Designing an antibody Fv against the transcriptional activator HlyU

The site on HlyU, a transcriptional activator from Alphaproteobacteria, mixes acidic and basic side chains with aromatic and aliphatic ones across helix, strand and loop. A binder has to cover the nonpolar surface while leaving the neighbouring charges with either a partner or access to water. Every structure and outcome here is a computational prediction, and none has been measured.

Target sequence: MTSFLSRLFGGLAGKTPEDSGPPKRGEAVEYEGYKICAAPDKADNQWRLAGVILKPGDEGELERTFIRADLFTSREEAETYAIRKGKQIIDEQGDRLFADGSPSGHA

Starting Fv: VH: QVQLQQPGAELVKPGASVKLSCKASGYTYEIATFHWVKQRPGRGLEWIGRINTHNGIIKYNEKFKSKATLTVDKPSSTAYMQLSSLTSEDSAVYYCARSDFFDDSPFGYWGQGTTLTVSS VL: QAVVTQESALTTSPGETVTLTCRSSTGAIRYSHLSNWVQEKPDHLFTGLIGGVSYRIPGVPARFSGSLIGDKAALTITGAQTEDEAIYFCALLDNDGTVFGGGTKLTVL

Numbering runs sequentially along each chain rather than by an antibody scheme. Binder residues are marked heavy or light, and unmarked residues belong to the target. Each design is made from, and compared with, the parent sequence, meaning the best so far, which changes only when a design outranks it.

Design 1 has phenylalanine in place of heavy Asn55, serine in place of heavy Asp104 and asparagine in place of light Thr26. The modelled interface deteriorates sharply. In CDR-H2, heavy Asn55 hydrogen-bonds to the Leu71 backbone; the phenylalanine instead lies against Phe72, Glu77 and Tyr81, while heavy His54 loses Glu77 and Tyr81. In CDR-H3, the serine trades salt bridges with Arg68 and Lys85 for a hydrogen bond to Arg68. Light 26 stays clear of the target. The new packing may not repay the lost polar contacts.

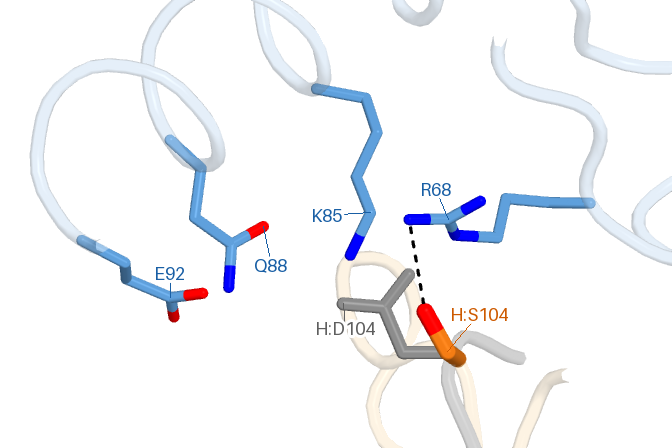
Serine in place of heavy Asp104 near Arg68, Lys85, Gln88 and Glu92, with the old side chain gray, the new one orange and target residues blue. Throughout, dashed lines are the polar contacts of just the one model drawn; the discussion ignores those that don't recur across predictions.

Design 2 carries arginine in place of heavy Asn52, histidine in place of heavy Asn55 and tryptophan in place of heavy Phe101. It ranks far lower. In the parent sequence, heavy Asn52 grazes Asp70, heavy Asn55 holds the Leu71 backbone, and heavy Phe101 rests on Lys85 and Gln88. All three replacements are bulkier, so crowding is plausible, but no reliable binding pose emerges to test that.

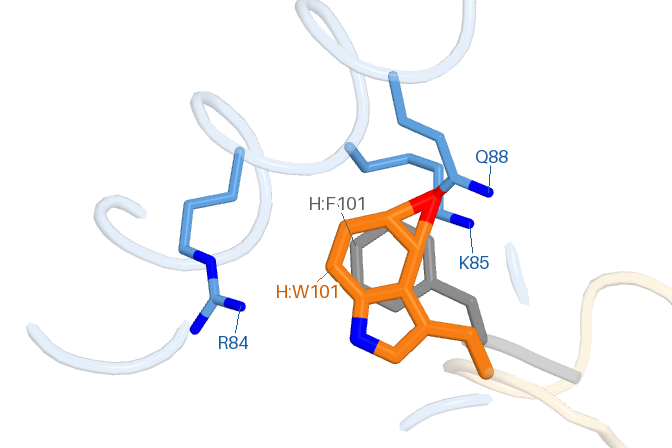
Tryptophan in place of heavy Phe101, with Arg84, Lys85 and Gln88.

Design 3 puts phenylalanine in place of heavy Ile31, tyrosine in place of light Thr26 and valine in place of light Leu34. It is expected to be a much weaker binder. Two mutations reshape nonpolar contacts, those of heavy Ile31 with Tyr81 and light Leu34 with Arg68 and Ala69. The new complex is too uncertain to show which matters.

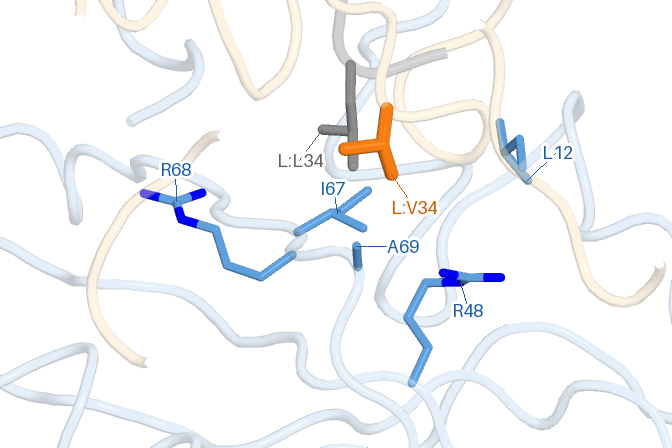
Valine in place of light Leu34, with Ile67, Arg68 and Ala69.

Design 4 has leucine in place of heavy Phe102, proline in place of light Gly27 and leucine in place of light Arg30. It scores below the parent sequence. The heavy Phe102 ring spans Leu49, Asp70, Phe72, Tyr81 and Lys85, whereas leucine reaches only Asp70 and Lys85, probably underfilling this partly aromatic patch. Neither light position engages the target, although the pose moves and light Tyr31 loses its hydrogen bond to the Ala107 backbone.

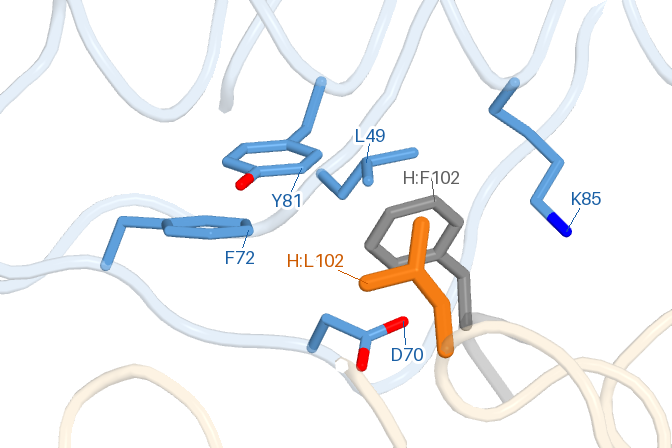
Leucine in place of heavy Phe102, with Leu49, Asp70, Phe72, Tyr81 and Lys85.

Design 5 introduces lysine in place of heavy Tyr29, methionine in place of light Leu34 and phenylalanine in place of light Tyr55. The modelled interaction gets much weaker. Methionine keeps Arg68 but lets go of Ala69. Without the hydroxyl of light Tyr55, the CDR-L2 hydrogen bond to Glu92 disappears. Heavy 29 has no lasting contact before or after, making the light mutations the likelier causes.

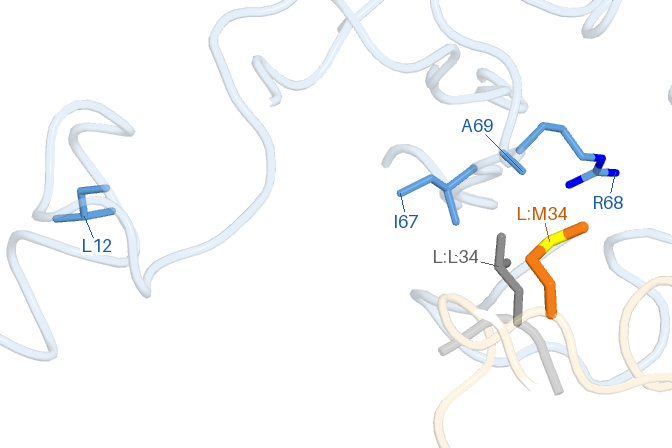
Methionine in place of light Leu34, with Ile67, Arg68 and Ala69.

Design 6 combines isoleucine in place of heavy Asn55, tyrosine in place of heavy Phe102 and isoleucine in place of light Asp96. It scores far below the parent sequence. At heavy 55, contact with Thr73 replaces the bond to Leu71, and in CDR-L3, light 96 gives up its salt bridge with Arg48. The binder repositions, and the tyrosine leaves the Leu49 patch for Gln88. Two polar partnerships go at once, so the added hydroxyl cannot be singled out.

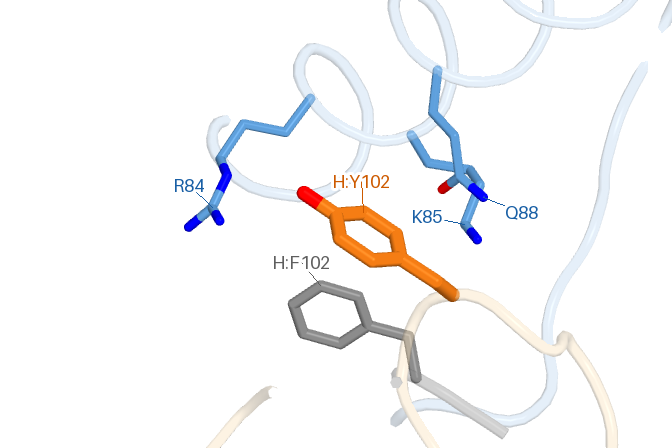
Tyrosine in place of heavy Phe102 near Arg84, Lys85 and Gln88, with the old binder laid onto the new pose.

Design 7 has alanine in place of heavy Thr33, glutamate in place of heavy Phe101 and threonine in place of light Arg30. It ranks lower. The glutamate pairs with Arg84 but forfeits the ring's packing on Lys85 and Gln88 and the backbone hydrogen bond to Lys85. Heavy 33 loses a faint contact with Asp70, light 30 still makes none, and light Asp96 parts from Arg48. The new salt bridge may be worth less than the surface a ring covers.

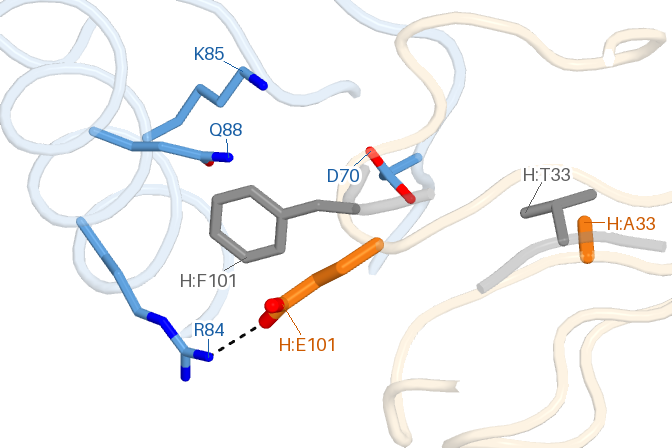
Glutamate in place of heavy Phe101 and alanine in place of heavy Thr33, with Asp70, Arg84, Lys85 and Gln88.

Design 8 carries tyrosine in place of heavy Phe101, histidine in place of light Tyr31 and isoleucine in place of light Leu93. Its rank is essentially unchanged. The tyrosine keeps Gln88 but not Lys85, and the histidine keeps His106 but not Ile67 or Ala107. Light 93 still just brushes Arg48 and Ala69. Compensation may come from light Leu34, which reaches Ile67, and light Asn95, which hydrogen-bonds to Arg48 as the light Asp96 salt bridge lapses.

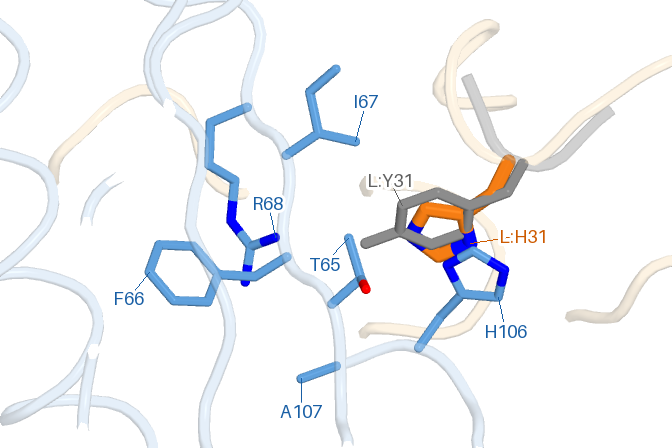
Histidine in place of light Tyr31, with Ile67, His106 and Ala107.

Design 9 puts glutamate in place of heavy Tyr29, glutamine in place of heavy Asp104 and phenylalanine in place of light Leu93. It scores about level with the parent sequence. Glutamine merely leans on Arg68, losing both salt bridges but also removing a negative charge from beside Glu92. The larger ring at light 93 makes fuller contact with Arg48 and Ala69, while heavy 29 stays uninvolved. Gains and losses may cancel, and those salt bridges appear dispensable in this combination.

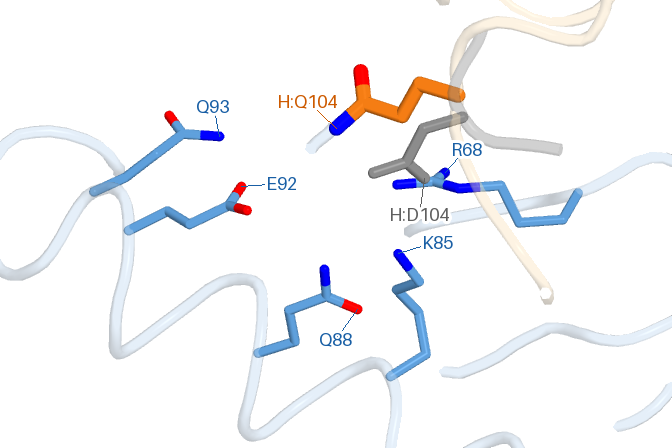
Glutamine in place of heavy Asp104, with Arg68, Lys85 and Glu92.

Design 10 has phenylalanine in place of heavy Arg50, leucine in place of heavy Asn52 and threonine in place of light Leu93. The modelled interface deteriorates. The phenylalanine removes a positive charge near Arg48 and settles on Leu71, which the leucine also grazes in exchange for Asp70. However, light 93 loses its slight contacts, the pose changes, and heavy Phe102 leaves Leu49 and Asp70. Relieving a likely repulsion seems insufficient here.

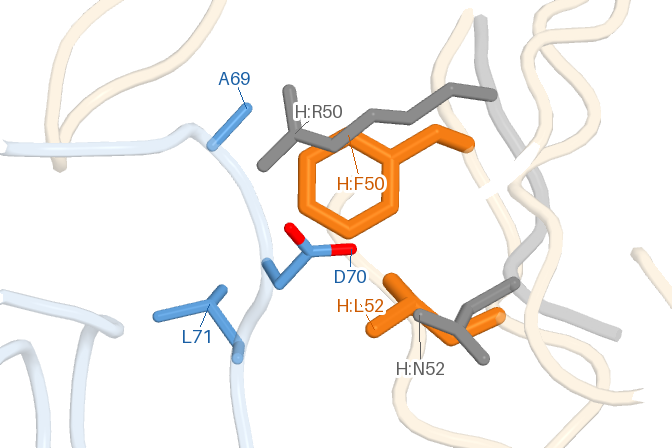
Phenylalanine in place of heavy Arg50 and leucine in place of heavy Asn52, with Ala69, Asp70 and Leu71.

Design 11 introduces phenylalanine in place of heavy Tyr29, valine in place of light Thr26 and phenylalanine in place of light Leu34. A much weaker binder is expected. The first two positions remain off the target. The ring at light 34, like the earlier methionine, retains Arg68 and loses Ala69, suggesting that leucine's branched shape suits this spot.

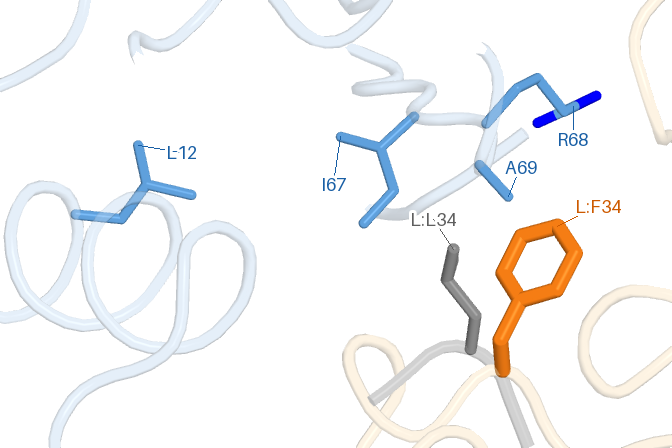
Phenylalanine in place of light Leu34, with Ile67, Arg68 and Ala69.

Design 12 combines arginine in place of heavy Asn55, glutamate in place of heavy Asp103 and serine in place of light Tyr31. It ranks far lower. Arginine gains a salt bridge with Glu77 but abandons the Leu71 backbone, and heavy Ile57 loses Leu71 too. The longer acid at heavy 103 keeps Ala69 and now presses against the like-charged Asp70. Serine only skims His106, where tyrosine also reaches Ile67 and Ala107. Each mutation could contribute.

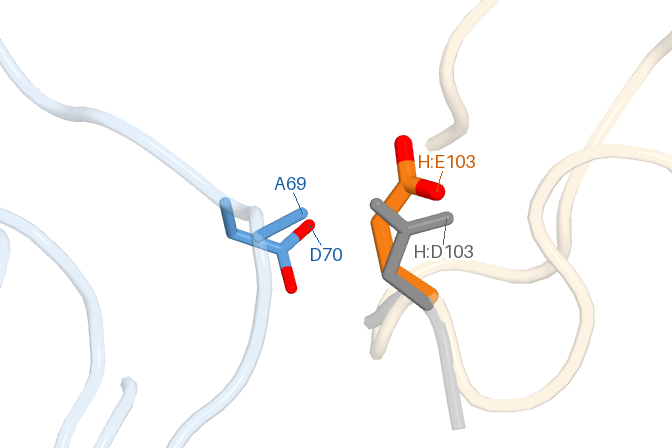
Glutamate in place of heavy Asp103, with Ala69 and Asp70.

Design 13 has phenylalanine in place of heavy Tyr29, tyrosine in place of heavy His54 and glutamine in place of light Asp96. The modelled interface improves. The tyrosine preserves the hydrogen bond to Glu77 and lies against Phe72 instead of Tyr81, plausibly suiting an acid beside an aromatic ring. Heavy Phe29 now meets Arg84, and the glutamine exchanges the Arg48 salt bridge for a hydrogen bond to Asp44. As the pose shifts, heavy Phe101 moves onto Leu49 and Tyr81, while heavy Phe102 leaves Leu49. The credit cannot be divided, and all three mutations enter the parent sequence.

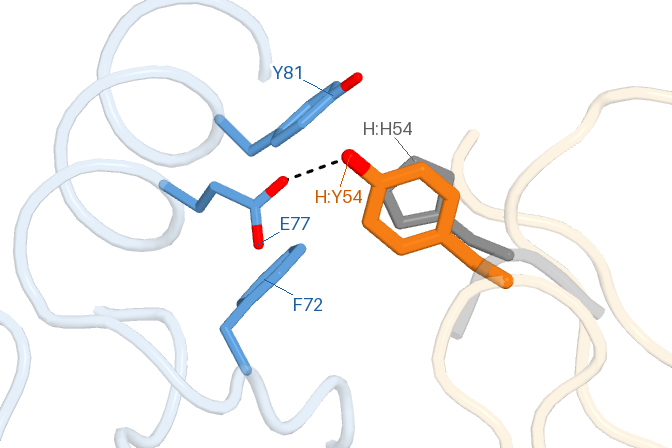
Tyrosine in place of heavy His54, with Phe72, Glu77 and Tyr81.

Design 14 carries arginine in place of light Ser32, asparagine in place of light His33 and threonine in place of light Val53. It scores below the new parent sequence. Where serine brushes Arg7, Leu8 and Ile67, arginine lies along Leu12 and Ile67 and pairs with Asp41. The other two positions never engage the target. The binder shifts, however, separating heavy Phe29 from Arg84, heavy Ile31 from Phe72 and heavy Lys59 from Gln46, which may outweigh the gain.

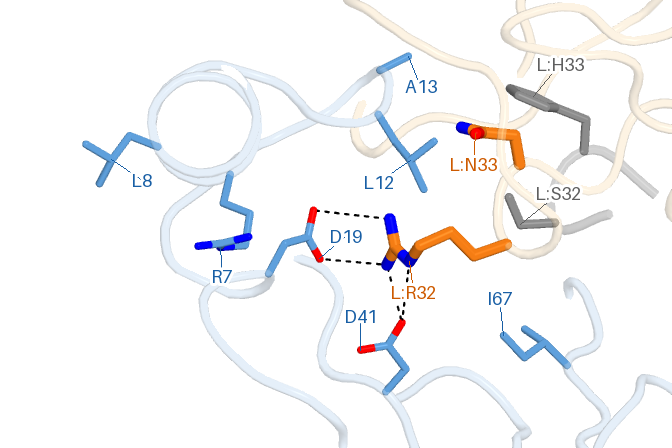
Arginine in place of light Ser32 and asparagine in place of light His33, with Arg7, Leu8, Leu12, Asp41 and Ile67.

Design 15 puts phenylalanine in place of heavy Tyr54, lysine in place of heavy Ile57 and proline in place of light Leu34. The modelled interaction gets far weaker. The mutations remove the hydroxyl available to Glu77, put a charge where isoleucine covers Leu71 and Phe72, and constrain the backbone facing Arg68 and Ala69. With no trustworthy pose, these remain only possible causes.

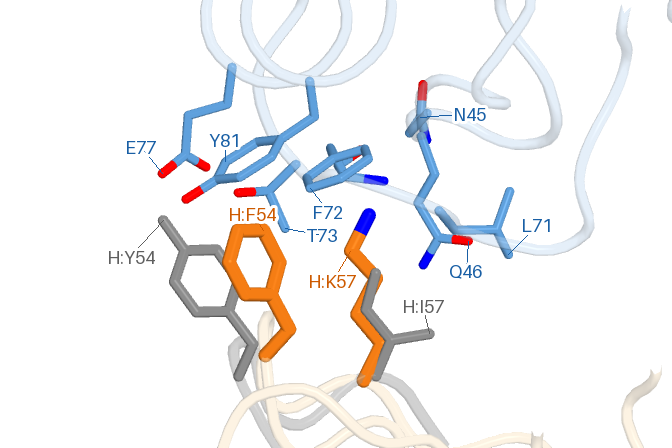
Lysine in place of heavy Ile57 and phenylalanine in place of heavy Tyr54 near Gln46, Leu71, Phe72 and Glu77, with the variant laid onto the earlier design's pose.

Design 16 has alanine in place of heavy Phe29, threonine in place of light Tyr31 and valine in place of light Asn95. It is expected to be a weaker binder. Alanine falls short of Arg84, and threonine holds His106 but loses Ile67 and Ala107. Valine touches Ala43 just as asparagine does. Removing two rings probably costs useful coverage, and heavy Lys59 also loses its bond to Gln46.

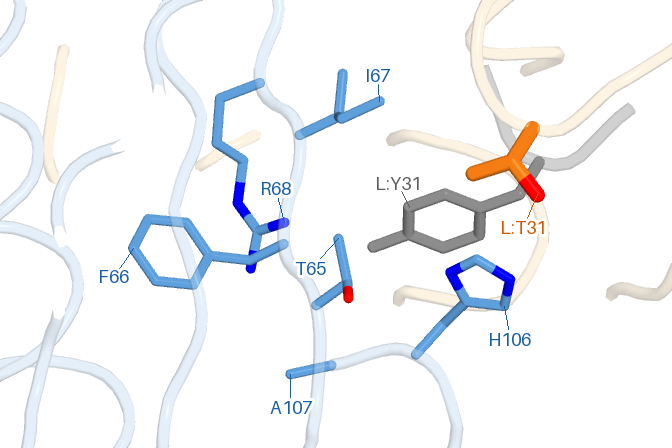
Threonine in place of light Tyr31, with Ile67, His106 and Ala107.

Design 17 introduces leucine in place of heavy Pro106, arginine in place of light Ser32 and valine in place of light Thr98. It ranks higher. This time the arginine replaces serine's glancing contacts with a hydrogen bond from its backbone to Arg48. Heavy 106 still only grazes Ala69, and light 98 stays off the target. Elsewhere, heavy Arg50 hydrogen-bonds to the Ala69 backbone and light Leu93 closes against Ala69, suggesting a snugger fit around that loop. Since design 14 shares the arginine, its value seems to depend on context. All three mutations are kept.

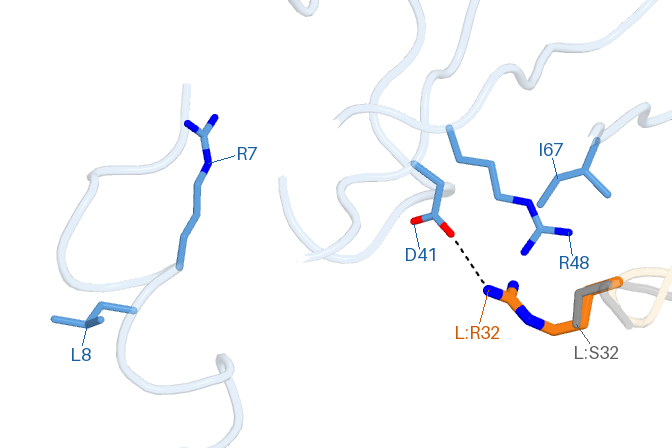
Arginine in place of light Ser32, with Arg7, Leu8, Asp41, Arg48 and Ile67.

Design 17 is the best overall, ranking far above the start with a confidently predicted interface. It carries heavy Phe29, Tyr54 and Leu106 and light Arg32, Gln96 and Val98.

Final Fv: VH: QVQLQQPGAELVKPGASVKLSCKASGYTFEIATFHWVKQRPGRGLEWIGRINTYNGIIKYNEKFKSKATLTVDKPSSTAYMQLSSLTSEDSAVYYCARSDFFDDSLFGYWGQGTTLTVSS VL: QAVVTQESALTTSPGETVTLTCRSSTGAIRYRHLSNWVQEKPDHLFTGLIGGVSYRIPGVPARFSGSLIGDKAALTITGAQTEDEAIYFCALLDNQGVVFGGGTKLTVL

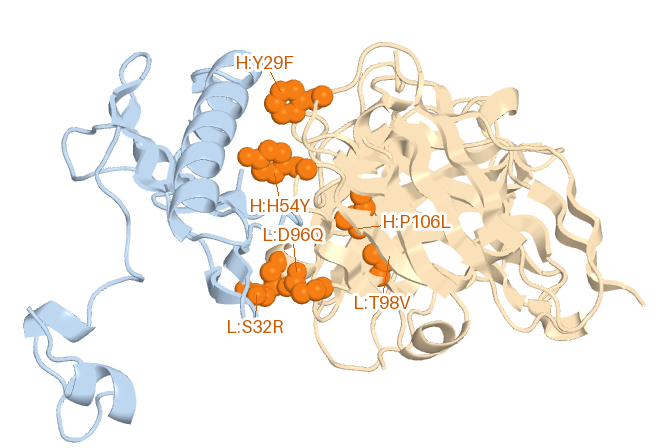
The whole final complex, with the target pale blue, the binder pale orange and side chains that differ from the start as orange spheres.

Because mutations always come in groups, preferences at single positions are inferences. In CDR-H2, the predictions favor a hydrogen-bonding ring at heavy 54 for Phe72 and Glu77, asparagine at heavy 55 for the Leu71 backbone, and a nonpolar side chain at heavy 57 over Leu71 and Phe72. Heavy Arg50 and Lys59 add hydrogen bonds to Ala69 and Gln46, and heavy Ile31 covers Phe72 and Tyr81.

In CDR-H3, they favor phenylalanines at heavy 101 and 102 against Leu49, Tyr81, Arg84, Lys85 and Gln88, with tyrosine tolerated at heavy 101. Heavy Asp104 pairs with Arg68 and Lys85, although glutamine can be accommodated. The light chain does best with leucine at 34 against Ile67, Arg68 and Ala69, and a ring at 31 against His106.

The predictions disfavor replacing heavy Asn55 or light Leu34, since every such design falls steeply. They also argue against swapping the contacting rings for small or charged side chains, lengthening the acid beside Asp70, or gaining a salt bridge at the expense of established packing and backbone hydrogen bonds.